# A minibinder against a DUF721 domain-containing protein

## The site

A lone tyrosine sits in a loop of this site, between helices rich in isoleucine, threonine and phenylalanine. The target is a DUF721 domain-containing protein from Alphaproteobacteria, possibly one domain of it, and the binder has 82 residues. All structures and binding effects here come from computational prediction, not from experiments.

Target sequence: MHTFKKIDIITRNITNKIFKKYNYNFIIINEKWEDIVGKQLYKVSSPLNISRDKVLTVGVKNNYIVDFQYSMPTINNNLQKILKNQINLKIKIRQLQ

Starting binder: DYEIELEDFKPEKDKDGNYIGRLDLKYGKNIYRFRFKVPKEELKKAGVDEDDEEAAENMAIPIMLKIFKKNSKKIFEKILNQ

Predicted starting complex, target first:
Amino acid sequence: MHTFKKIDIITRNITNKIFKKYNYNFIIINEKWEDIVGKQLYKVSSPLNISRDKVLTVGVKNNYIVDFQYSMPTINNNLQKILKNQINLKIKIRQLQ
Amino acid sequence: DYEIELEDFKPEKDKDGNYIGRLDLKYGKNIYRFRFKVPKEELKKAGVDEDDEEAAENMAIPIMLKIFKKNSKKIFEKILNQ
Repeated sequence: MHTFKKIDIITRNITNKIFKKYNYNFIIINEKWEDIVGKQLYKVSSPLNISRDKVLTVGVKNNYIVDFQYSMPTINNNLQKILKNQINLKIKIRQLQ
Repeated sequence: DYEIELEDFKPEKDKDGNYIGRLDLKYGKNIYRFRFKVPKEELKKAGVDEDDEEAAENMAIPIMLKIFKKNSKKIFEKILNQ
């Protein structure tokens, strides 16, 4: 239907302009966080910020920091896939309560 | 024929310190403004302390975008049916 296709095109155009205004990589990482860290760590972690020095700060609940660290090689691989190898981010863990 | 274009998209704080997503859309000669609350519960789920203004402002953007995507059809229909 023309109406549905037109709405999708308008939504996509506006979304792309928002990505240009704000940090695209941070928005995508938020959207795909479960795919990046997996179902278990998704419940106990959150991406918080990407610095100018390409550091992704991730909040992790205190009792799960070791579990997160153990999964770091897998998390880094998934992160690279989501970002299409265009940017290399270092992960810094921040403790949450 | 006119197209709906983005004029502005940003978080604002209200008088009580709550984050409000502001969306300004241009259609023809008119600008249509939409406001939607960024729920404090979504910030809490993300682990963001609401007193940390930088973290809250950064997290508000993906939340606002999610709300926009869910409501885009209603928003555009409101503009196009004027």

The tyrosine is target Tyr22. In the starting design, binder strand 1 runs past it, and Phe9 of that strand hydrogen-bonds through the backbone to target Lys21 and Tyr22. Binder helix 2 lies along the target's helices, from Ile7 to Asn30, and also reaches target Asn49 on a neighbouring strand. Each trial mutates the binder and is compared with the parent, the best design up to that point.

## Helix 2 and the target's helical face

Trial 1 makes Leu65Val/Lys69Glu/Leu80Tyr, and predicted affinity is about unchanged. Val65 keeps the leucine's contacts with target Thr15 and Phe19 and adds Ile18. Glu69 gives up the lysine's salt bridge to target Glu31 but rests against target Thr11 and Thr15, while Tyr80 grazes target Ile10. Elsewhere, packing grows at target Tyr22 and Ile14 and recedes at Asn30, so gains and losses may cancel. The starting design remains the parent.

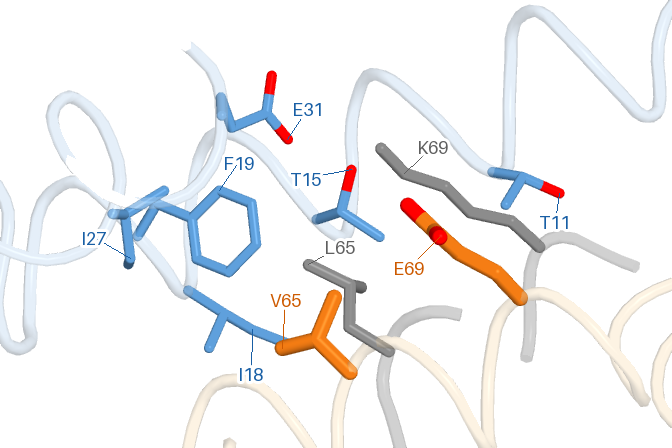
Leu65Val and Lys69Glu near target Thr15, Ile18, Phe19 and Glu31, with old side chains in gray, new ones in orange and target residues in blue. Throughout, dashed lines are the polar contacts of just the one model drawn; the text counts only contacts that most of the models share.

In trial 2, Lys73Glu ranks level with the parent and is not kept. Both side chains lie against target Ile7. That contact probably uses the carbon stem they share, which would explain why reversing the charge matters little.

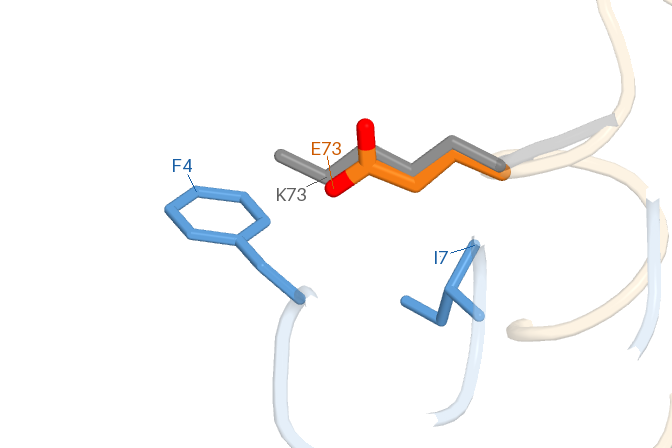
Lys73Glu beside target Phe4 and Ile7.

Glu77Leu, in trial 3, has no appreciable predicted effect. The glutamate has no lasting contact with the target, whereas the leucine reaches target Ile7. This extra hydrophobic contact at the edge of the site brings no advantage, and the parent stays.

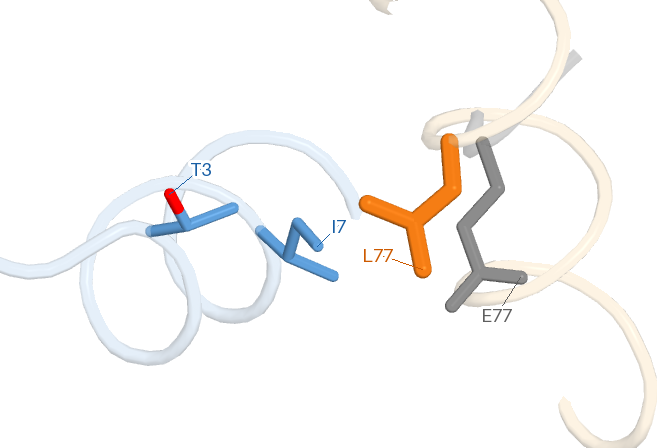
Glu77Leu beside target Thr3 and Ile7.

Trial 4 combines Ala46Leu/Ile61Ser/Leu65Met and is expected to be a far weaker binder. The complex cannot be modelled reliably, so only the old contacts are known. Ala46, in helix 1, makes a backbone hydrogen bond to target Ser46; Ile61 covers target Tyr22 and Ile27; and Leu65 meets target Thr15 and Phe19. A small polar serine at 61 plausibly leaves hydrophobic surface uncovered, but the other mutations may contribute. All are discarded.

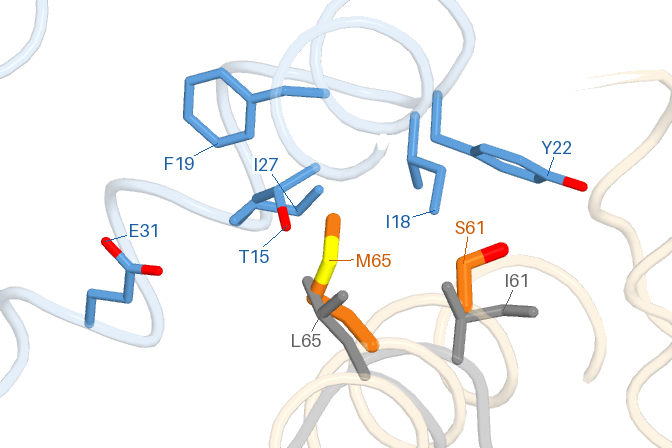
Leu65Met and Ile61Ser near target Thr15, Phe19, Tyr22 and Ile27.

With Pro62Val/Leu65Val/Leu80Tyr in trial 5, predicted affinity rises. Val62 sits against target Phe26 and Asn30, as the proline does, and Val65 retains target Thr15 and Phe19. Tyr80 reaches target His2. Binder Phe9 and Pro11 now pack against target Tyr22, and binder Leu25 against target Ile14, while binder Ile61 loses target Ile27.

Valine restores the backbone NH that proline lacks, which may steady helix 2. However, this design differs from trial 1 both in having Val62 and in keeping Lys69, so no single mutation can take the credit. It becomes the parent.

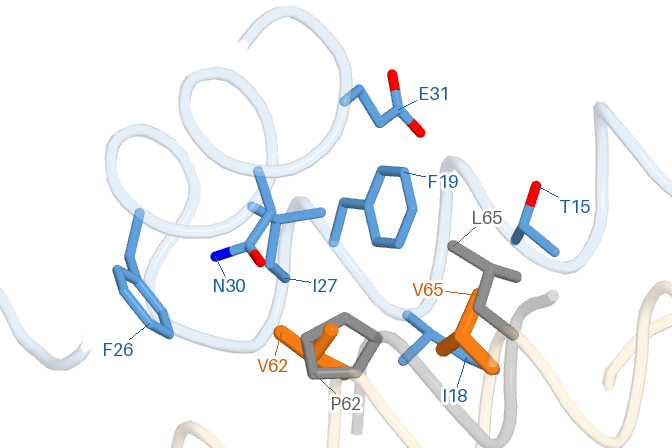
Leu65Val and Pro62Val near target Thr15, Phe19, Phe26 and Asn30.

## Strand 1 and the two ends of helix 2

Trial 6, Pro11Ile/Glu54Thr/Asn58Ile, ranks worse and is dropped. Ile11 only brushes target Tyr22, where the proline sits firmly. Position 54 remains marginal, near target Asn49. Ile58 keeps target Phe26 and adds Asn23, but cannot make the asparagine's hydrogen bond to target Asn49. Either loss could contribute, and the trial does not separate them.

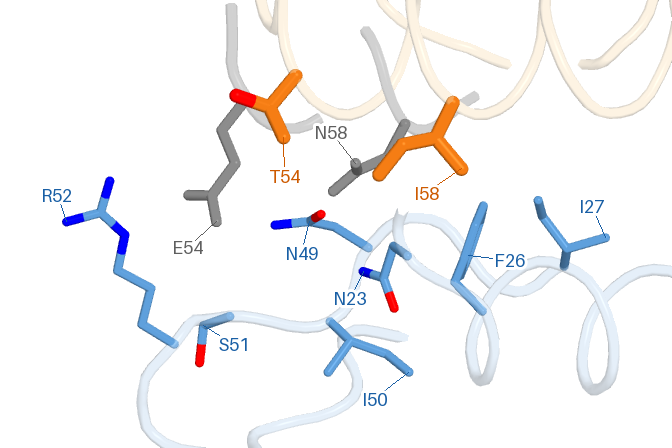
Asn58Ile and Glu54Thr near target Asn23, Phe26 and Asn49.

The predicted effect of Leu6Ile/Val65Leu/Ser72Asp in trial 7 is strongly negative. Ile6 still meets target Ile14 and Lys17, and Leu65 adds target Ile18 to the valine's contacts. Asp72 preserves the serine's hydrogen bond to target Thr11 and touches Ile7, but puts a negative charge close to target Asp8. Nearby, binder Lys73 loses target Ile7 and binder Phe76 loses target Thr11. Charge repulsion is a likely cause, though it is not tested alone. The parent is retained.

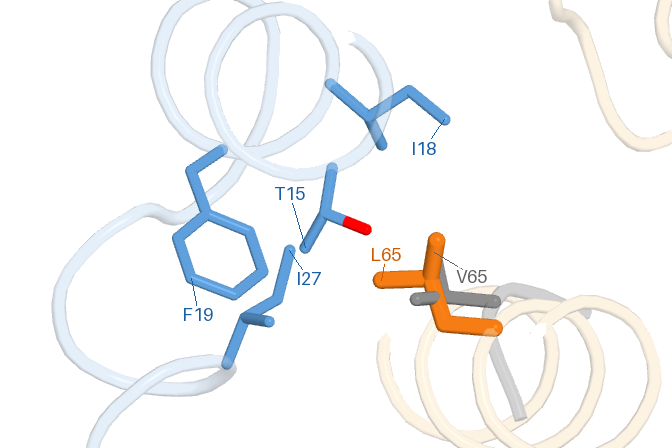
Val65Leu among target Thr15, Ile18, Phe19 and Ile27.

Trial 8 introduces Ile4Gln/Asp49Ala/Phe76Met, and predicted affinity falls sharply, with no dependable model of the complex. In the parent, Ile4 rests on target Ile10 and Asp49 hardly reaches target Arg94. Phe76 spreads across target Ile7, Ile10, Thr11 and Ile14. A polar glutamine and a flexible methionine probably cover this patch less well than the isoleucine and the broad aromatic ring. None of the mutations is kept.

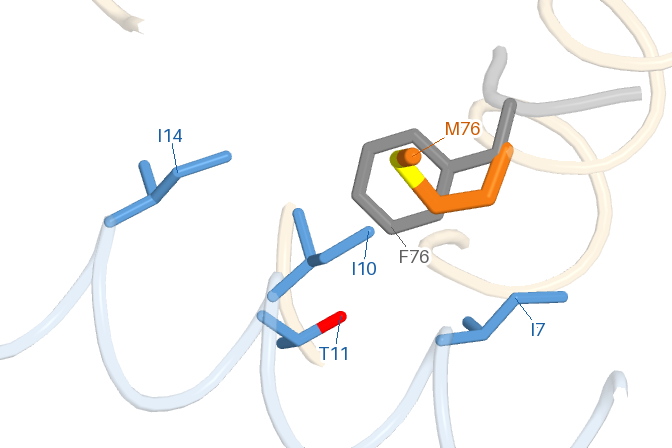
Phe76Met over target Ile7, Ile10, Thr11 and Ile14.

Tyr80Leu, in trial 9, leaves predicted affinity essentially where it is. Leucine contacts target His2 just as tyrosine does, so the ring and hydroxyl appear dispensable. This also suggests that Tyr80 is not the source of the gain in trial 5. The parent keeps its tyrosine.

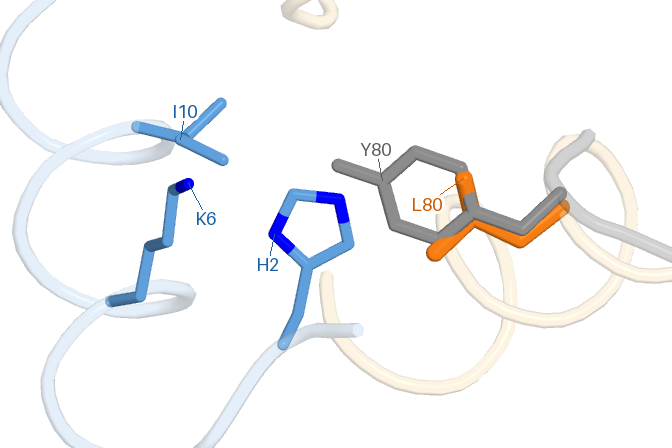
Tyr80Leu near target His2, Lys6 and Ile10.

## The binder's strands and the surface around target Ile14

In trial 10, Leu25Ser is predicted to bind much more weakly, and no trustworthy binding arrangement emerges. Leu25 projects from strand 2 onto target Ile14, which binder Leu6, Phe68 and Phe76 also touch. Serine is short and polar, so it probably leaves a gap in this hydrophobic cluster and may also loosen the binder's own core. Leu25 stays.

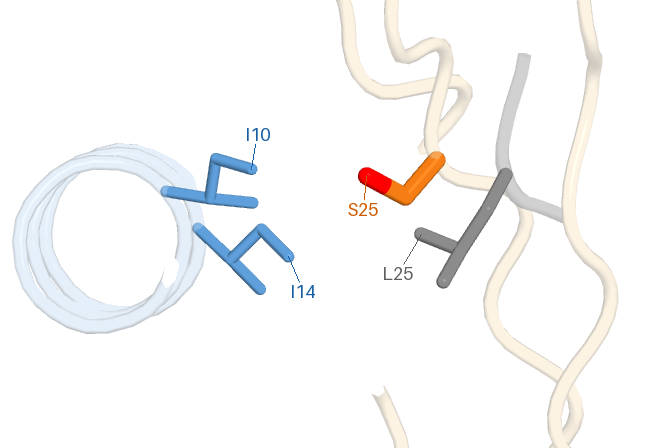
Leu25Ser beside target Ile10 and Ile14.

Trial 11 tests Asp8Gln, which ranks about the same as the parent. Binder Asp8 forms a salt bridge with target Lys21, and the glutamine finds no stable partner. The ion pair seems to add little, as is common where water competes for both charges. The mutation is not adopted.

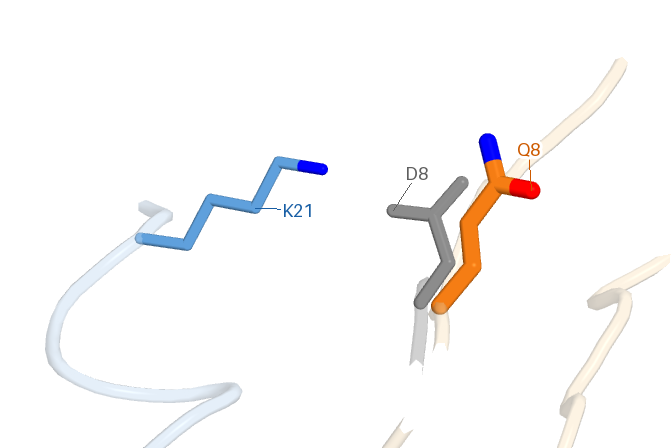
Asp8Gln beside target Lys21.

For Pro11Val/Ser72Gln/Tyr80Leu in trial 12, the predicted effect is neutral. Val11 is only loosely against target Tyr22, and Leu80 has no persistent contact. Gln72 keeps the hydrogen bond to target Thr11, adds one to target Asp8 and packs against target Ile7. A neutral amide can donate to the carboxylate that Asp72 would repel, which fits trial 7.

The bond from binder Asn58 to target Asn49 also disappears. Both this bond and the firm contact at position 11 are lost here without a net penalty, so trial 6 is not fully explained by them. The parent is unchanged.

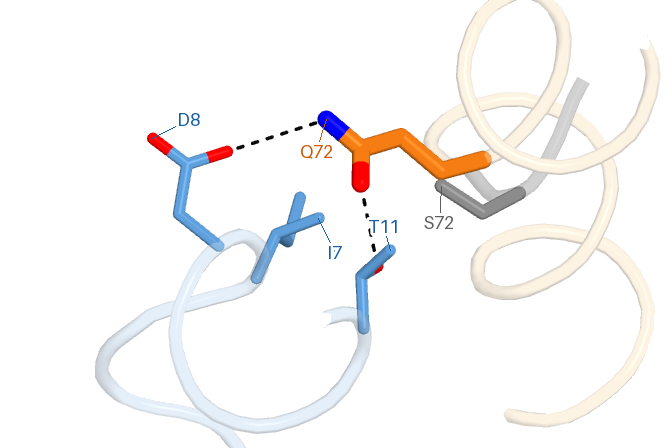
Ser72Gln near target Ile7, Asp8 and Thr11.

Trial 13, Leu25Asn/Ala46Gly/Phe68Met, ranks far worse and yields no reliable complex. In the parent, Leu25 contacts target Ile14, Phe68 covers target Thr11, Ile14 and Thr15, and Ala46 skims target Ser46, Leu48 and Leu96. Given trial 10, a polar residue at 25 could be enough to explain the result. Losing the aromatic ring, or loosening helix 1 with glycine, may add to it. The set is discarded.

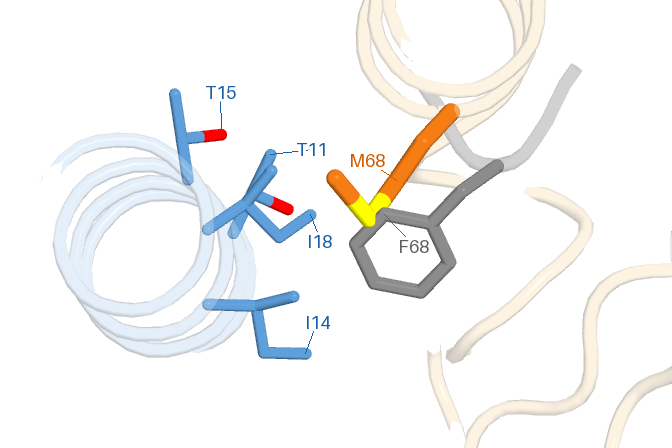
Phe68Met against target Thr11, Ile14, Thr15 and Ile18.

## Around target Phe26 and the Asn49 strand

Glu54Met in trial 14 makes no real difference to predicted affinity. The glutamate lightly touches the target from Asn49 to Arg52, and the methionine only grazes Arg52. Binder Asn58 again loses its hydrogen bond to target Asn49 without evident cost. Position 54 looks peripheral, and Glu54 is retained.

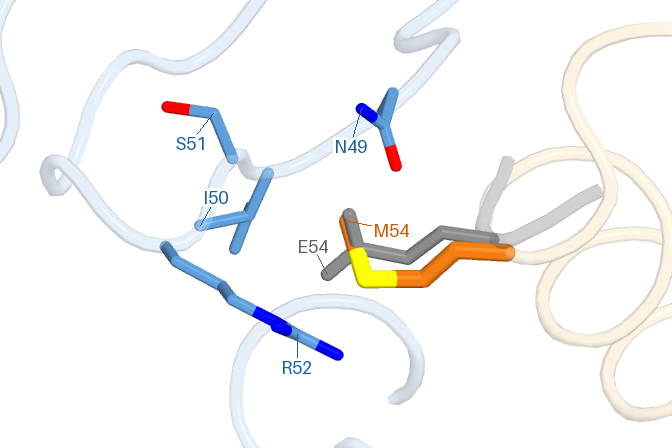
Glu54Met beside target Asn49, Ile50, Ser51 and Arg52.

Trial 15 makes Met59Val, which is predicted to bind much more tightly. The methionine lies against target Leu48, whereas the valine packs against target Phe26 and Asn49. Binder Lys45 and Ala46 gain backbone hydrogen bonds to target Arg94 and Asn49 respectively, and binder Val48 settles against target Asn49, although binder Asn58 loses its bond there. The compact side chain seems to let helix 1 and the following loop seat against the target's strands. This design becomes the parent.

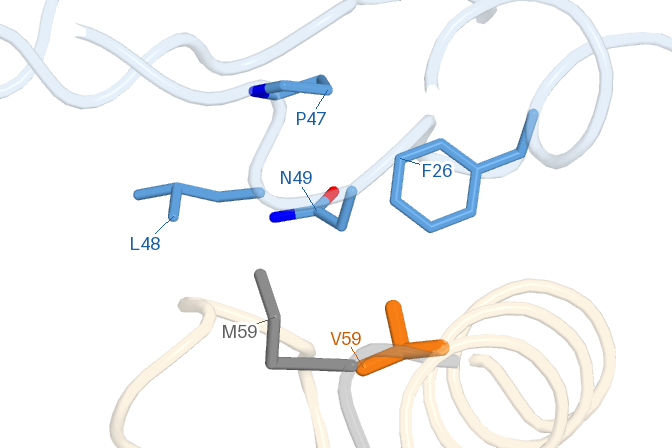
Met59Val among target Phe26, Pro47, Leu48 and Asn49.

With Val59Met/Lys69Glu/Lys73Glu in trial 16, predicted affinity falls steeply. Met59 makes only glancing contact with target Phe26, Asn30 and Pro47, and the contacts that binder Lys45, Ala46 and Val48 gained in trial 15 vanish. Glu69 stays on target Thr15 but sits near the like charge of target Glu31. Glu73 keeps target Ile7 and loses Phe4. Both glutamates appear in earlier neutral trials, so the methionine is the likeliest cause, perhaps aggravated by repulsion at 69. The parent stands.

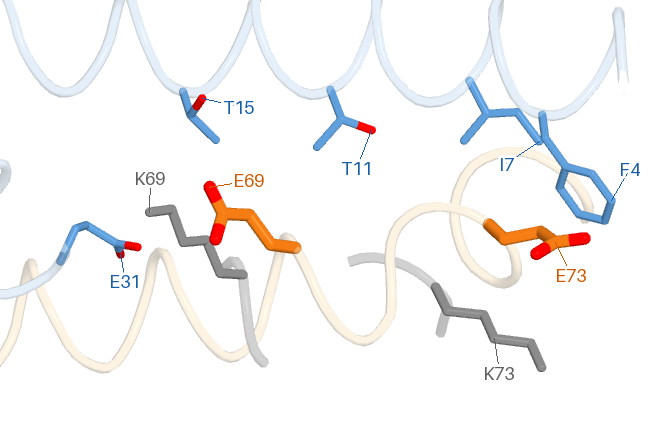
Lys69Glu and Lys73Glu near target Phe4, Ile7, Thr15 and Glu31.

Trial 17, Ala46Leu/Val59Met/Lys73Glu, is expected to be a weaker binder and is not kept. Leu46 loses the alanine's backbone bond to target Asn49 and only brushes target Leu48 and Leu96. Met59 holds target Phe26 but not Asn49, and Glu73 again loses target Phe4. The backbone bond to target Arg94 moves from binder Lys45 to Gly47, and binder Val48 and Asp51 lose contacts with target Asn49 and Arg52 respectively. The milder drop than in trial 16 may reflect keeping Lys69, though Leu46 also differs.

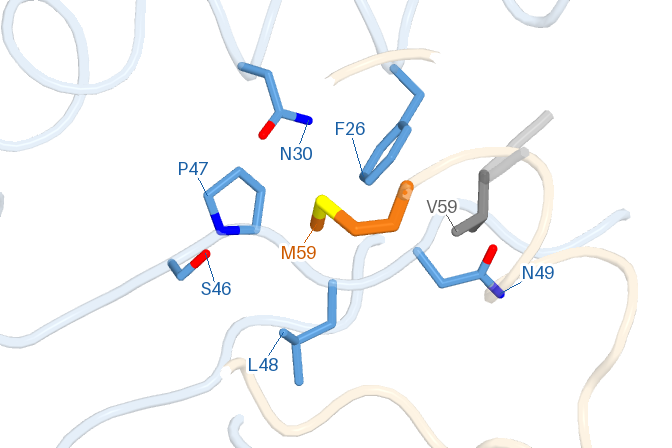
Val59Met near target Phe26, Asn30, Leu48 and Asn49.

## The whole interface

The best design is that of trial 15, carrying Met59Val/Pro62Val/Leu65Val/Leu80Tyr. It ranks far better than the starting design, and its interface is predicted with confidence.

Final binder: DYEIELEDFKPEKDKDGNYIGRLDLKYGKNIYRFRFKVPKEELKKAGVDEDDEEAAENVAIVIMVKIFKKNSKKIFEKIYNQ

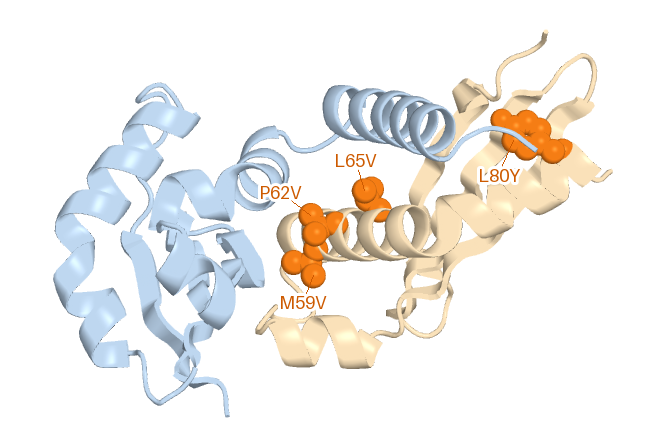
The final complex, with the target in pale blue, the binder in pale orange and side chains that differ from the start as orange spheres.

The predictions favor continuous hydrophobic cover over the target's helices. Binder Leu25 is needed against target Ile14, alongside Leu6, Phe68 and Phe76. Binder Phe9 and Ile61 flank target Tyr22, and Val62 and Val65 continue the cover over target Phe26, Ile27, Ile18 and Phe19. At position 59, compact valine is clearly preferred to methionine, apparently because it fits against target Phe26 and Asn49 while helix 1 forms backbone hydrogen bonds nearby. Position 72 accommodates a neutral hydrogen-bonding side chain, serine or glutamine, facing target Thr11.

The clearest thing to avoid is a small polar residue at 25. Evidence from combined mutations also argues against polar residues at 4 and 61, methionine in place of Phe68 or Phe76, and negative charge close to target Asp8 or Glu31. Binder positions 8, 54, 77 and 80 tolerate the substitutions tried, with no predicted gain from any of them alone.